Client: The target is an HNH nuclease domain-containing protein from Actinomycetes.

Target sequence: MISGPLRRALELRDKGCAFPGCDRPPRWCHGHHIVSWADGGPTTLDNSVMLCGYHHRLIHRGHWTVRIAVDGMPEFIPPAYVDLERRPRRNTYHHRE

Starting minibinder: LKSLSEYGYSMAEQRRVIKRLVRETRGNDEATVEAALRFWRSRGAYPALRDVLELWVDVMEDQ

The predicted pose of the binder on its target:
Amino acid sequence: MISGPLRRALELRDKGCAFPGCDRPPRWCHGHHIVSWADGGPTTLDNSVMLCGYHHRLIHRGHWTVRIAVDGMPEFIPPAYVDLERRPRRNTYHHRE
Amino acid sequence: LKSLSEYGYSMAEQRRVIKRLVRETRGNDEATVEAALRFWRSRGAYPALRDVLELWVDVMEDQ
């Protein structure tokens, strides 16, 4: 579980569930390791993203790819059956413009 | 683009700024991070939010 100052930093960065279009506030969300802890993924801001329970389970199914973009913000790459061009998407609900 | 170290701020200086701002904001996380961005921008350094947040996390975990 991601907690303490790192959790608070995720709240400042993501402002809620980072999945595109999701409106869940931080209290419904957990910190998710992009590279799992079991696979040696560090517990750091660049390897963490805030996800609600529903989208946490969705990401675990493995069809979507999540990453931290070069500007430091989370983005999600859909599987081809959602978007043939697999264009990266970001949450715009918690971030105006 | 450039880290605060590339602007010439040592890690010790960077941590001192964050610690002072934590005191000045009475521990308000959002206010501290915003004040840090303003502090460096007013001096011509333009750190990314990621850099300030990582620094802030480092300071807070060290306490």
């Amino acid at each position: 579980m991601i907690s303490g100052p790192l959790r608070r930093a995720l709240e400042l960065r993501d402002k809620g569930c980072a999945f595109p279009g999701c409106d869940r506030p931080p209290r419904w969300c957990h910190g998710h390791h992009i590279v799992s802890w079991a696979d040696g993924g560090p517990t750091t801001l660049d390897n963490s993203v805030m996800l609600c329970g529903y989208h946490h389970r969705l990401i675990h199914r493995g069809h979507w790819t999540v990453r931290i973009a070069v500007d430091g913000m989370p983005e999600f790459i859909p599987p081809a059956y959602v978007d043939l061009e697999r264009r990266p998407r970001r949450n715009t609900y918690h971030h105006r413009e | 683009l450039k880290s605060l170290s590339e602007y010439g701020y040592s890690m010790a200086e960077q941590r001192r700024v964050i610690k002072r701002l934590v005191r000045e904001t009475r521990g308000n996380d959002e206010a501290t991070v915003e004040a840090a961005l303003r502090f460096w921008r007013s001096r011509g350094a333009y750190p990314a939010l990621r850099d300030v947040l990582e620094l802030w996390v480092d300071v807070m975990e060290d306490q």

Consultant: All structures and binding effects discussed here are computed predictions rather than measurements.

Client: What does R50K/E54M/E61D do to the starting binder?

Consultant: It ranks far worse. Originally, binder R50 hydrogen-bonds to the backbone of target V70 and rests against G72, while binder E54 and E61 touch target L45 and P5, respectively. The variant has no reliable placement on the target, so its contacts cannot show which substitution is responsible. The starting design remains the baseline.

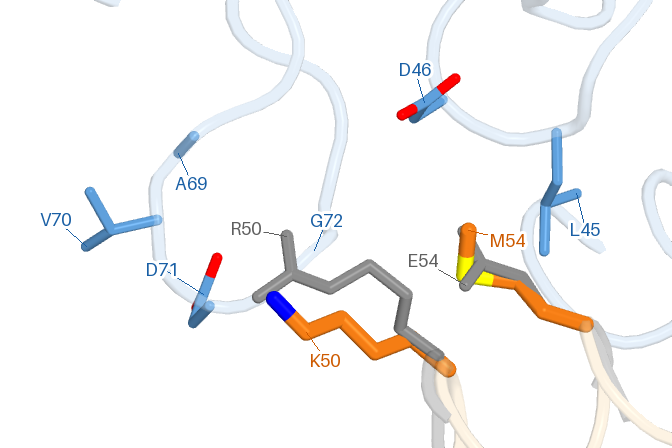
R50K and E54M near target L45, D46, V70 and G72, with old side chains gray, new ones orange and target residues blue. These views use one predicted model apiece and draw its polar contacts as dashes; the text goes by what most predictions agree on, which may be fewer bonds.

Client: How about A48T/R50N?

Consultant: That pair is computed to be unfavorable and is set aside. Binder T48, in a loop, gains contact with target D71, and binder N50 hydrogen-bonds to target R13 while touching L45 and G72. However, the bond to the target's V70 backbone disappears, and binder W56 loses target A9. Those losses may outweigh the gains.

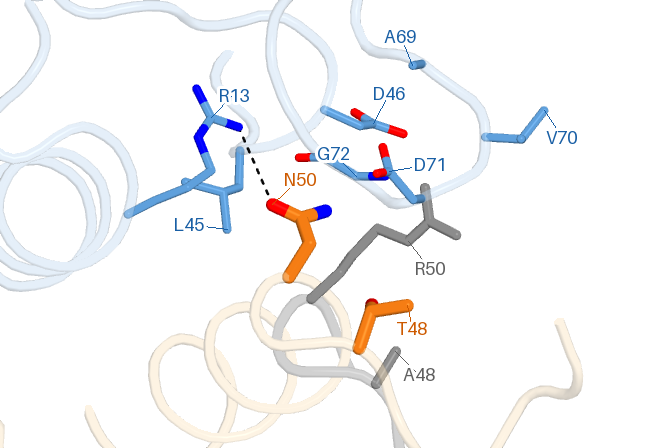
A48T and R50N with target R13, L45, V70, D71 and G72.

Client: And R50K/L53E/E61R?

Consultant: It is expected to reduce affinity sharply, so the baseline stays. Binder L53, on helix 3, nestles among target A9, L12, R13 and L45. Burying a glutamate against that largely nonpolar surface would probably be costly, because its charge must shed water. With three substitutions and no dependable bound structure, that is only an inference.

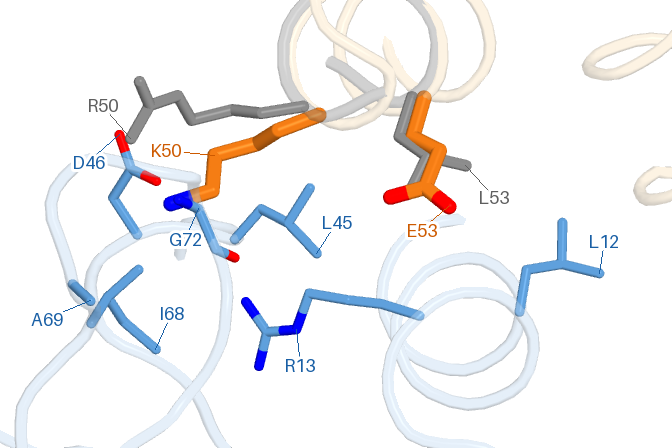
R50K and L53E laid onto the baseline pose, beside target L12, R13, L45 and D46.

Client: What happens with E30K/E54K?

Consultant: This design ranks better and becomes the baseline. Binder E54 puts a negative charge next to another, target D46, and lysine replaces that repulsion with a salt bridge. Binder residue 30 touches target L12 both before and after. The charge reversal at 54 is therefore the likelier explanation, although it is not tested alone.

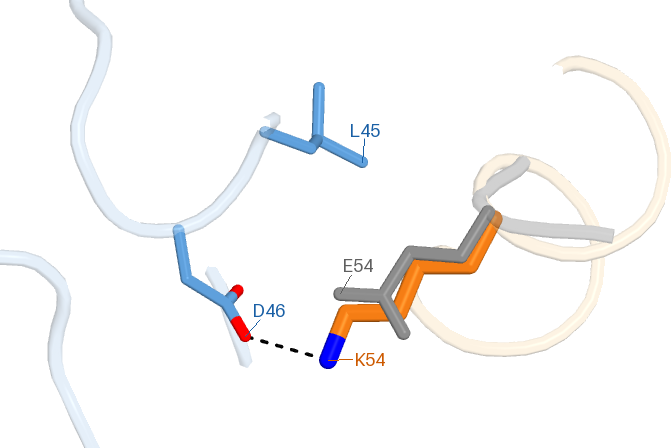
E54K beside target L45 and D46.

Client: What does A48T/L49K do on that background?

Consultant: It is predicted to stabilize the complex, and both substitutions carry forward. Binder L49 has no lasting target contact, whereas the longer lysine donates a hydrogen bond to the backbone of target L12, a plausible source of the gain. Binder residue 48 makes no steady contact either way. Elsewhere, binder K54 settles against target L45 and D46, while binder R50 loses a bond to the target's A69 backbone and binder V57 leaves target P5.

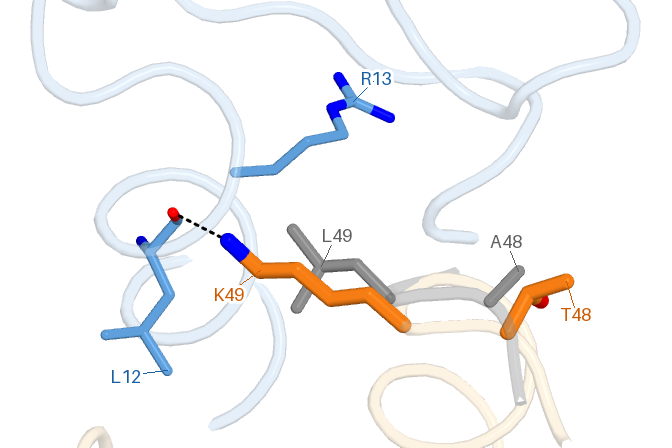
A48T and L49K with target L12 and R13.

Client: How does R50K/V57I fare?

Consultant: It is computed to be strongly unfavorable and is dropped. In the baseline, binder R50 forms a salt bridge with target D46 and bonds to the V70 backbone. Lysine keeps the charge but only grazes target L45, D46 and G72, suggesting that charge alone cannot replace arginine's broad hydrogen-bonding group. Binder I57 extends its reach from target L6 to P5, A9 and L45, but binder K54 loses its close fit against target L45 and D46.

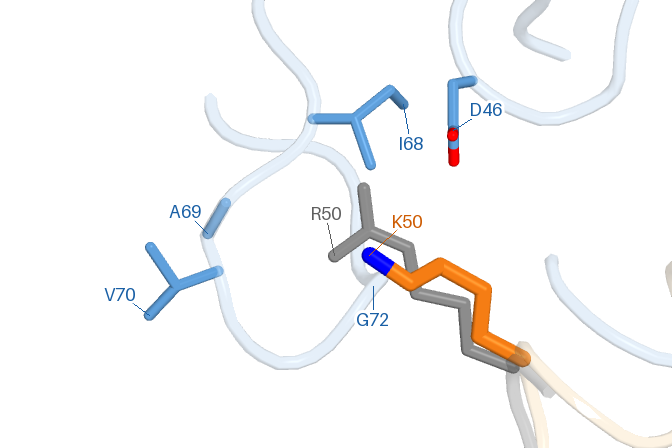
R50K near target D46, V70 and G72.

Client: What about K30R/D58S?

Consultant: Predicted affinity is essentially unchanged, and the baseline is retained. Binder K30 lies against target L12, which arginine merely brushes. Binder position 58 has no persistent target contact as aspartate or serine, consistent with a tolerant site.

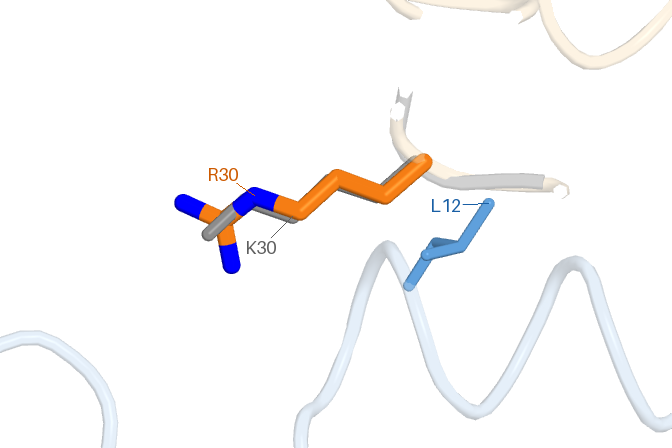
K30R beside target L12.

Client: And D29G/W56Q?

Consultant: The pair is predicted to destabilize the complex severely and is not kept. Binder D29 forms a salt bridge with target R8, and binder W56 covers target P5, R8 and A9. Glycine removes the charge and may loosen helix 2, while glutamine gives up a broad aromatic surface. Either could matter, but the variant cannot be positioned reliably enough to say.

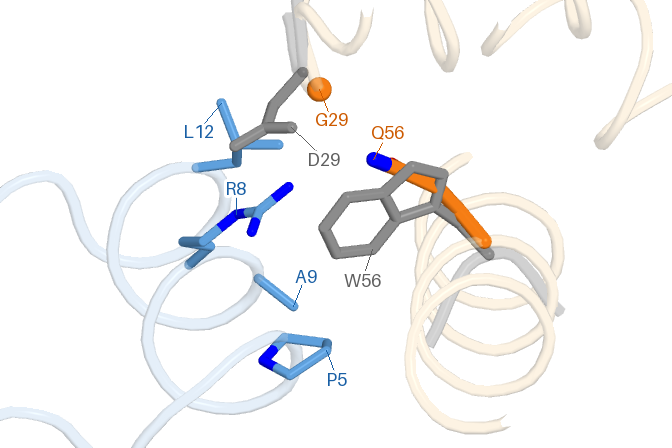
D29G and W56Q superimposed on the baseline pose, with target P5, R8, A9 and L12.

Client: What comes of K49A/K54L/E61F?

Consultant: It ranks far below the baseline, which stands. Alanine cannot make binder K49's side-chain bond to the target's L12 backbone, and leucine cannot preserve binder K54's salt bridge with target D46. Phenylalanine adds bulk where binder E61 meets target P5. The lost polar interactions are reasonable suspects, though no trustworthy bound arrangement emerges.

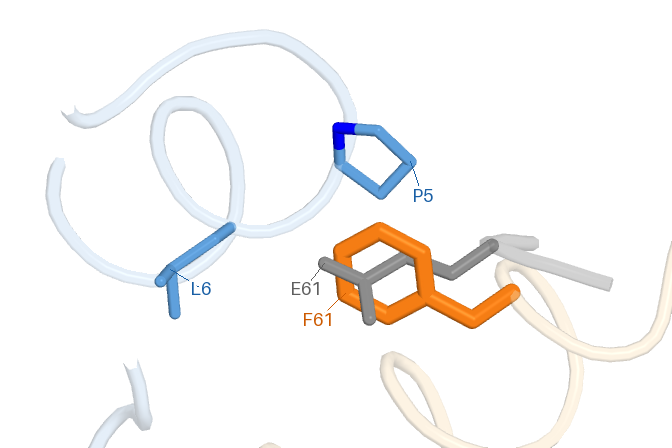
E61F near target P5 and L6.

Client: How does R50I/M60V compare?

Consultant: A large reduction in affinity is expected, so neither is adopted. Isoleucine has no polar group to replace binder R50's links to target D46 and V70. Valine is shorter than binder M60 and may fall short of target P5. Both are also beta-branched, which helices tend to disfavor. These are chemical inferences, since the variant's placement is uncertain.

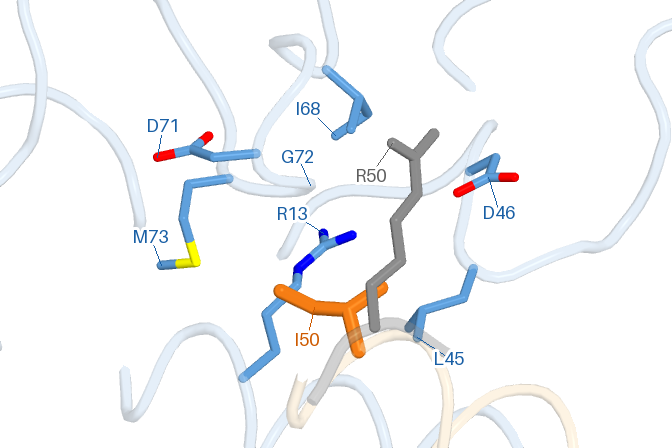
R50I among target R13, L45, D46 and G72.

Client: What about D29N/R50K?

Consultant: It too ranks far worse and is discarded. Both substitutions look conservative, yet asparagine removes the charge that pairs binder D29 with target R8, and lysine alters the group that binder R50 presents to target D46 and V70. There is no convincing pose to inspect. Every design containing R50K has ranked far worse, although always with other substitutions alongside.

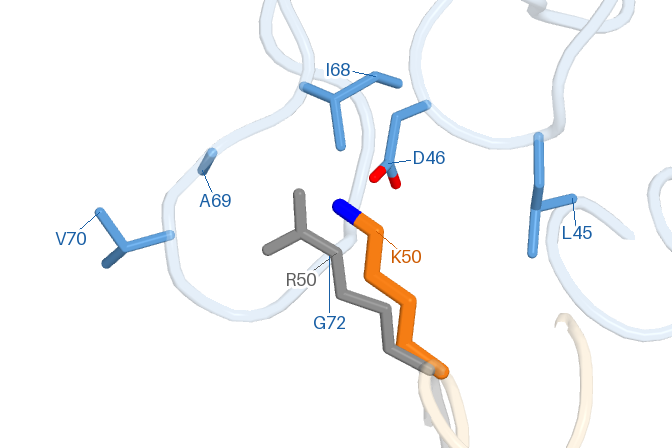
R50K laid onto the baseline pose, near target L45, D46, V70 and G72.

Client: And K49I/V57Y/E61I?

Consultant: This combination is computed to be highly unfavorable, leaving the baseline in place. Isoleucine cannot reproduce binder K49's bond to the target's L12 backbone. Tyrosine might crowd the spot where binder V57 meets target L6, and E61I changes a neighbor of target P5. Without a settled binding mode, the cause stays open.

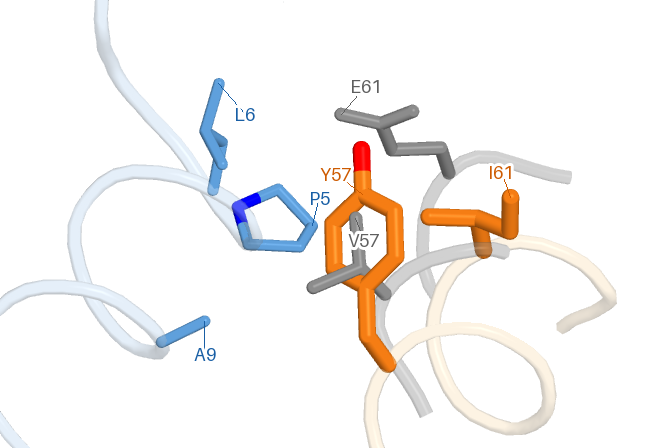
V57Y and E61I with target P5, L6 and A9.

Client: What does D29H/K54R do?

Consultant: It is predicted to destabilize the complex greatly and goes no further. Binder D29 and K54 form salt bridges with target R8 and D46, respectively. Arginine could in principle keep the latter, but histidine lacks the negative charge for the former. That casts suspicion on D29H, though no credible complex is available to clear K54R.

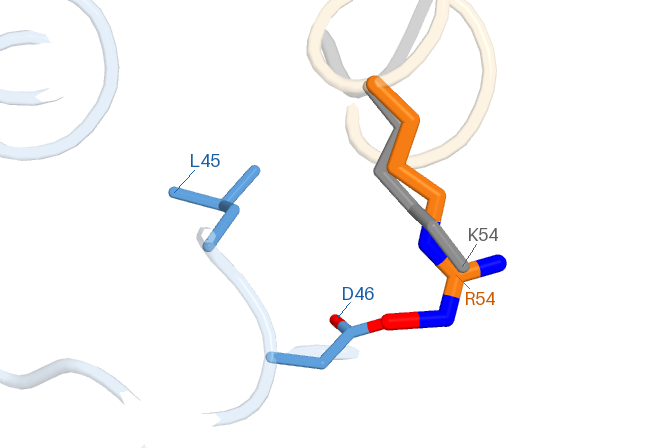
K54R beside target L45 and D46.

Client: How about V33I/R50H/D58S?

Consultant: It is expected to enhance affinity and becomes the baseline. Binder H50 gives up arginine's salt bridge and backbone bond, instead hydrogen-bonding to target R13 and D46 while lying against L45 and G72. A compact ring that can both donate and accept hydrogen bonds may suit those oppositely charged neighbors.

Binder residue 33 still only skims target L12, and binder residue 58 has no steady contact. Binder L1 and T48 gain contacts with target V70 and D71, respectively, while binder K49 approaches the like charge of target K15. The contacts point toward R50H, but the credit belongs to the trio.

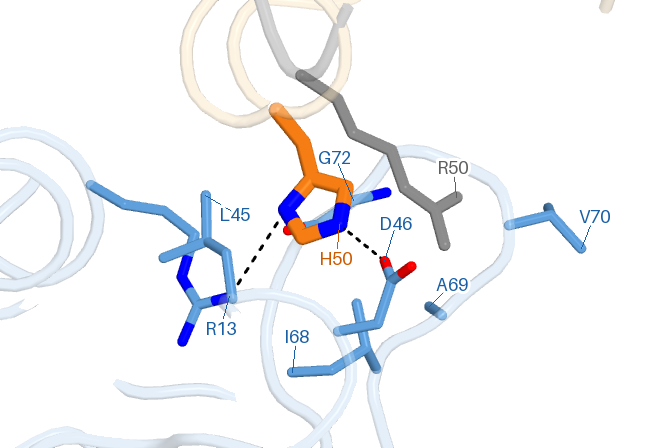
R50H among target R13, L45, D46, V70 and G72.

Client: What happens with K30M/L53I?

Consultant: That design ranks far worse, so the baseline holds. Binder M30 still touches target L12, as binder D29 now does too, and binder I53 keeps target A9, L12 and R13 while adding L45. The visible loss is binder H50's hydrogen bond to target R13. Isoleucine's branching may disturb the local fit, but the contacts explain so large a drop only partly.

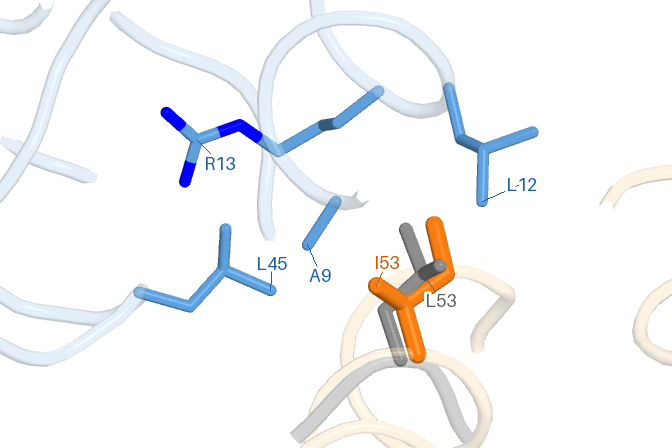
L53I with target A9, L12, R13 and L45.

Client: And H50Y/L53I?

Consultant: It is computed to be very unfavorable and is not carried forward. Binder Y50 leans on target R13, L45 and G72 but makes neither of histidine's hydrogen bonds, and binder I53 again adds target L45. Other contacts shift: target L12 gains binder D29 and I33 but loses K30 and the bond from K49, target A9 gains binder V57, and target D71 loses binder T48. The larger ring, the branched isoleucine or both may be displacing the binder.

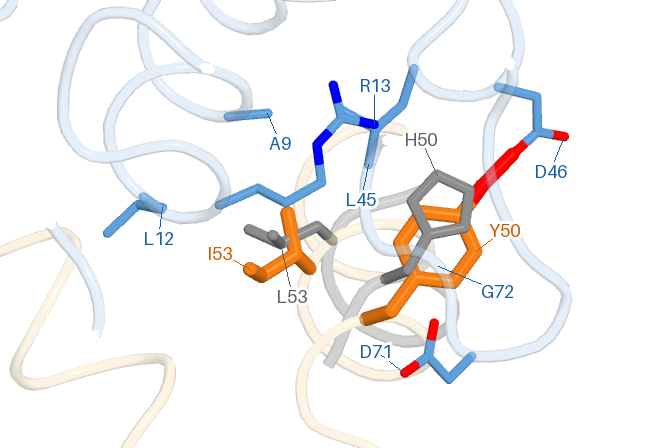
H50Y and L53I near target A9, L12, R13, L45, D46 and G72.

Client: What about L1V/H50L/K54N?

Consultant: It is expected to reduce affinity substantially, and the baseline is unchanged. Binder L50 retains contact with target L45 and G72 but cannot hydrogen-bond to R13 or D46. Binder N54 touches target L45 without the salt bridge to D46. Binder V1 loses target V70 and D71, and binder T48 also parts from D71. Leaving target D46 without either polar partner probably contributes.

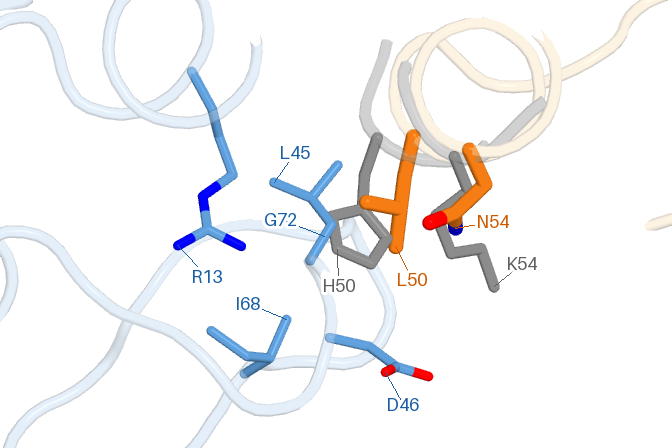
H50L and K54N with target R13, L45, D46 and G72.

Client: Which design is best overall?

Consultant: The one carrying E30K/V33I/A48T/L49K/R50H/E54K/D58S. It ranks far better than the start, and its interface is predicted with confidence.

Final sequence: LKSLSEYGYSMAEQRRVIKRLVRETRGNDKATIEAALRFWRSRGAYPTKHDVLKLWVSVMEDQ

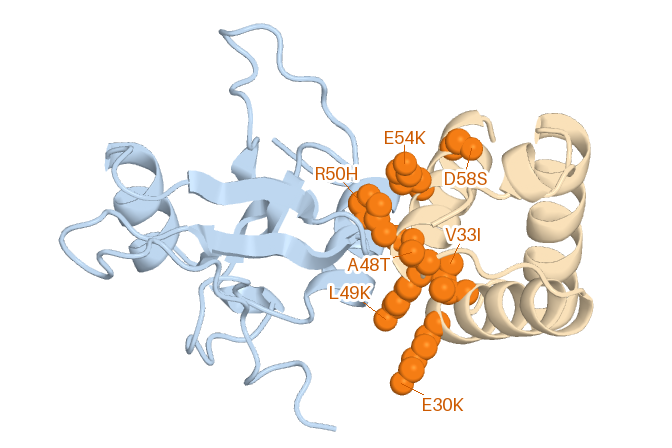
The whole final complex, with the target pale blue, the binder pale orange and side chains that differ from the start as orange spheres.

Client: So what does this target want from a binder?

Consultant: The predictions favor a nonpolar face on helix 3, bordered by well-matched polar groups. Binder L53 fits against target A9, L12 and R13, binder W56 covers target P5, R8 and A9, and binder M60 and E61 meet target P5. Around that face, they favor an acid at binder 29 for target R8, a lysine at binder 54 for target D46, and a lysine at binder 49 for the target's L12 backbone. Binder L1 and T48 add contacts with the target's V70 and D71 loop.

Binder position 50 appears to need particular hydrogen-bonding geometry. Histidine, linking target R13 and D46, features in the best design, and arginine also serves. Designs with lysine, asparagine, isoleucine, leucine or tyrosine there all rank worse.

The predictions argue against placing an acid beside target D46, removing the charge of binder D29, shrinking binder W56, or replacing binder L53 with glutamate or even isoleucine. Binder 58 seems more forgiving. Because every design combines substitutions, each of these preferences is an inference, but together they favor preserving specific polar partnerships over simply adding nonpolar contact.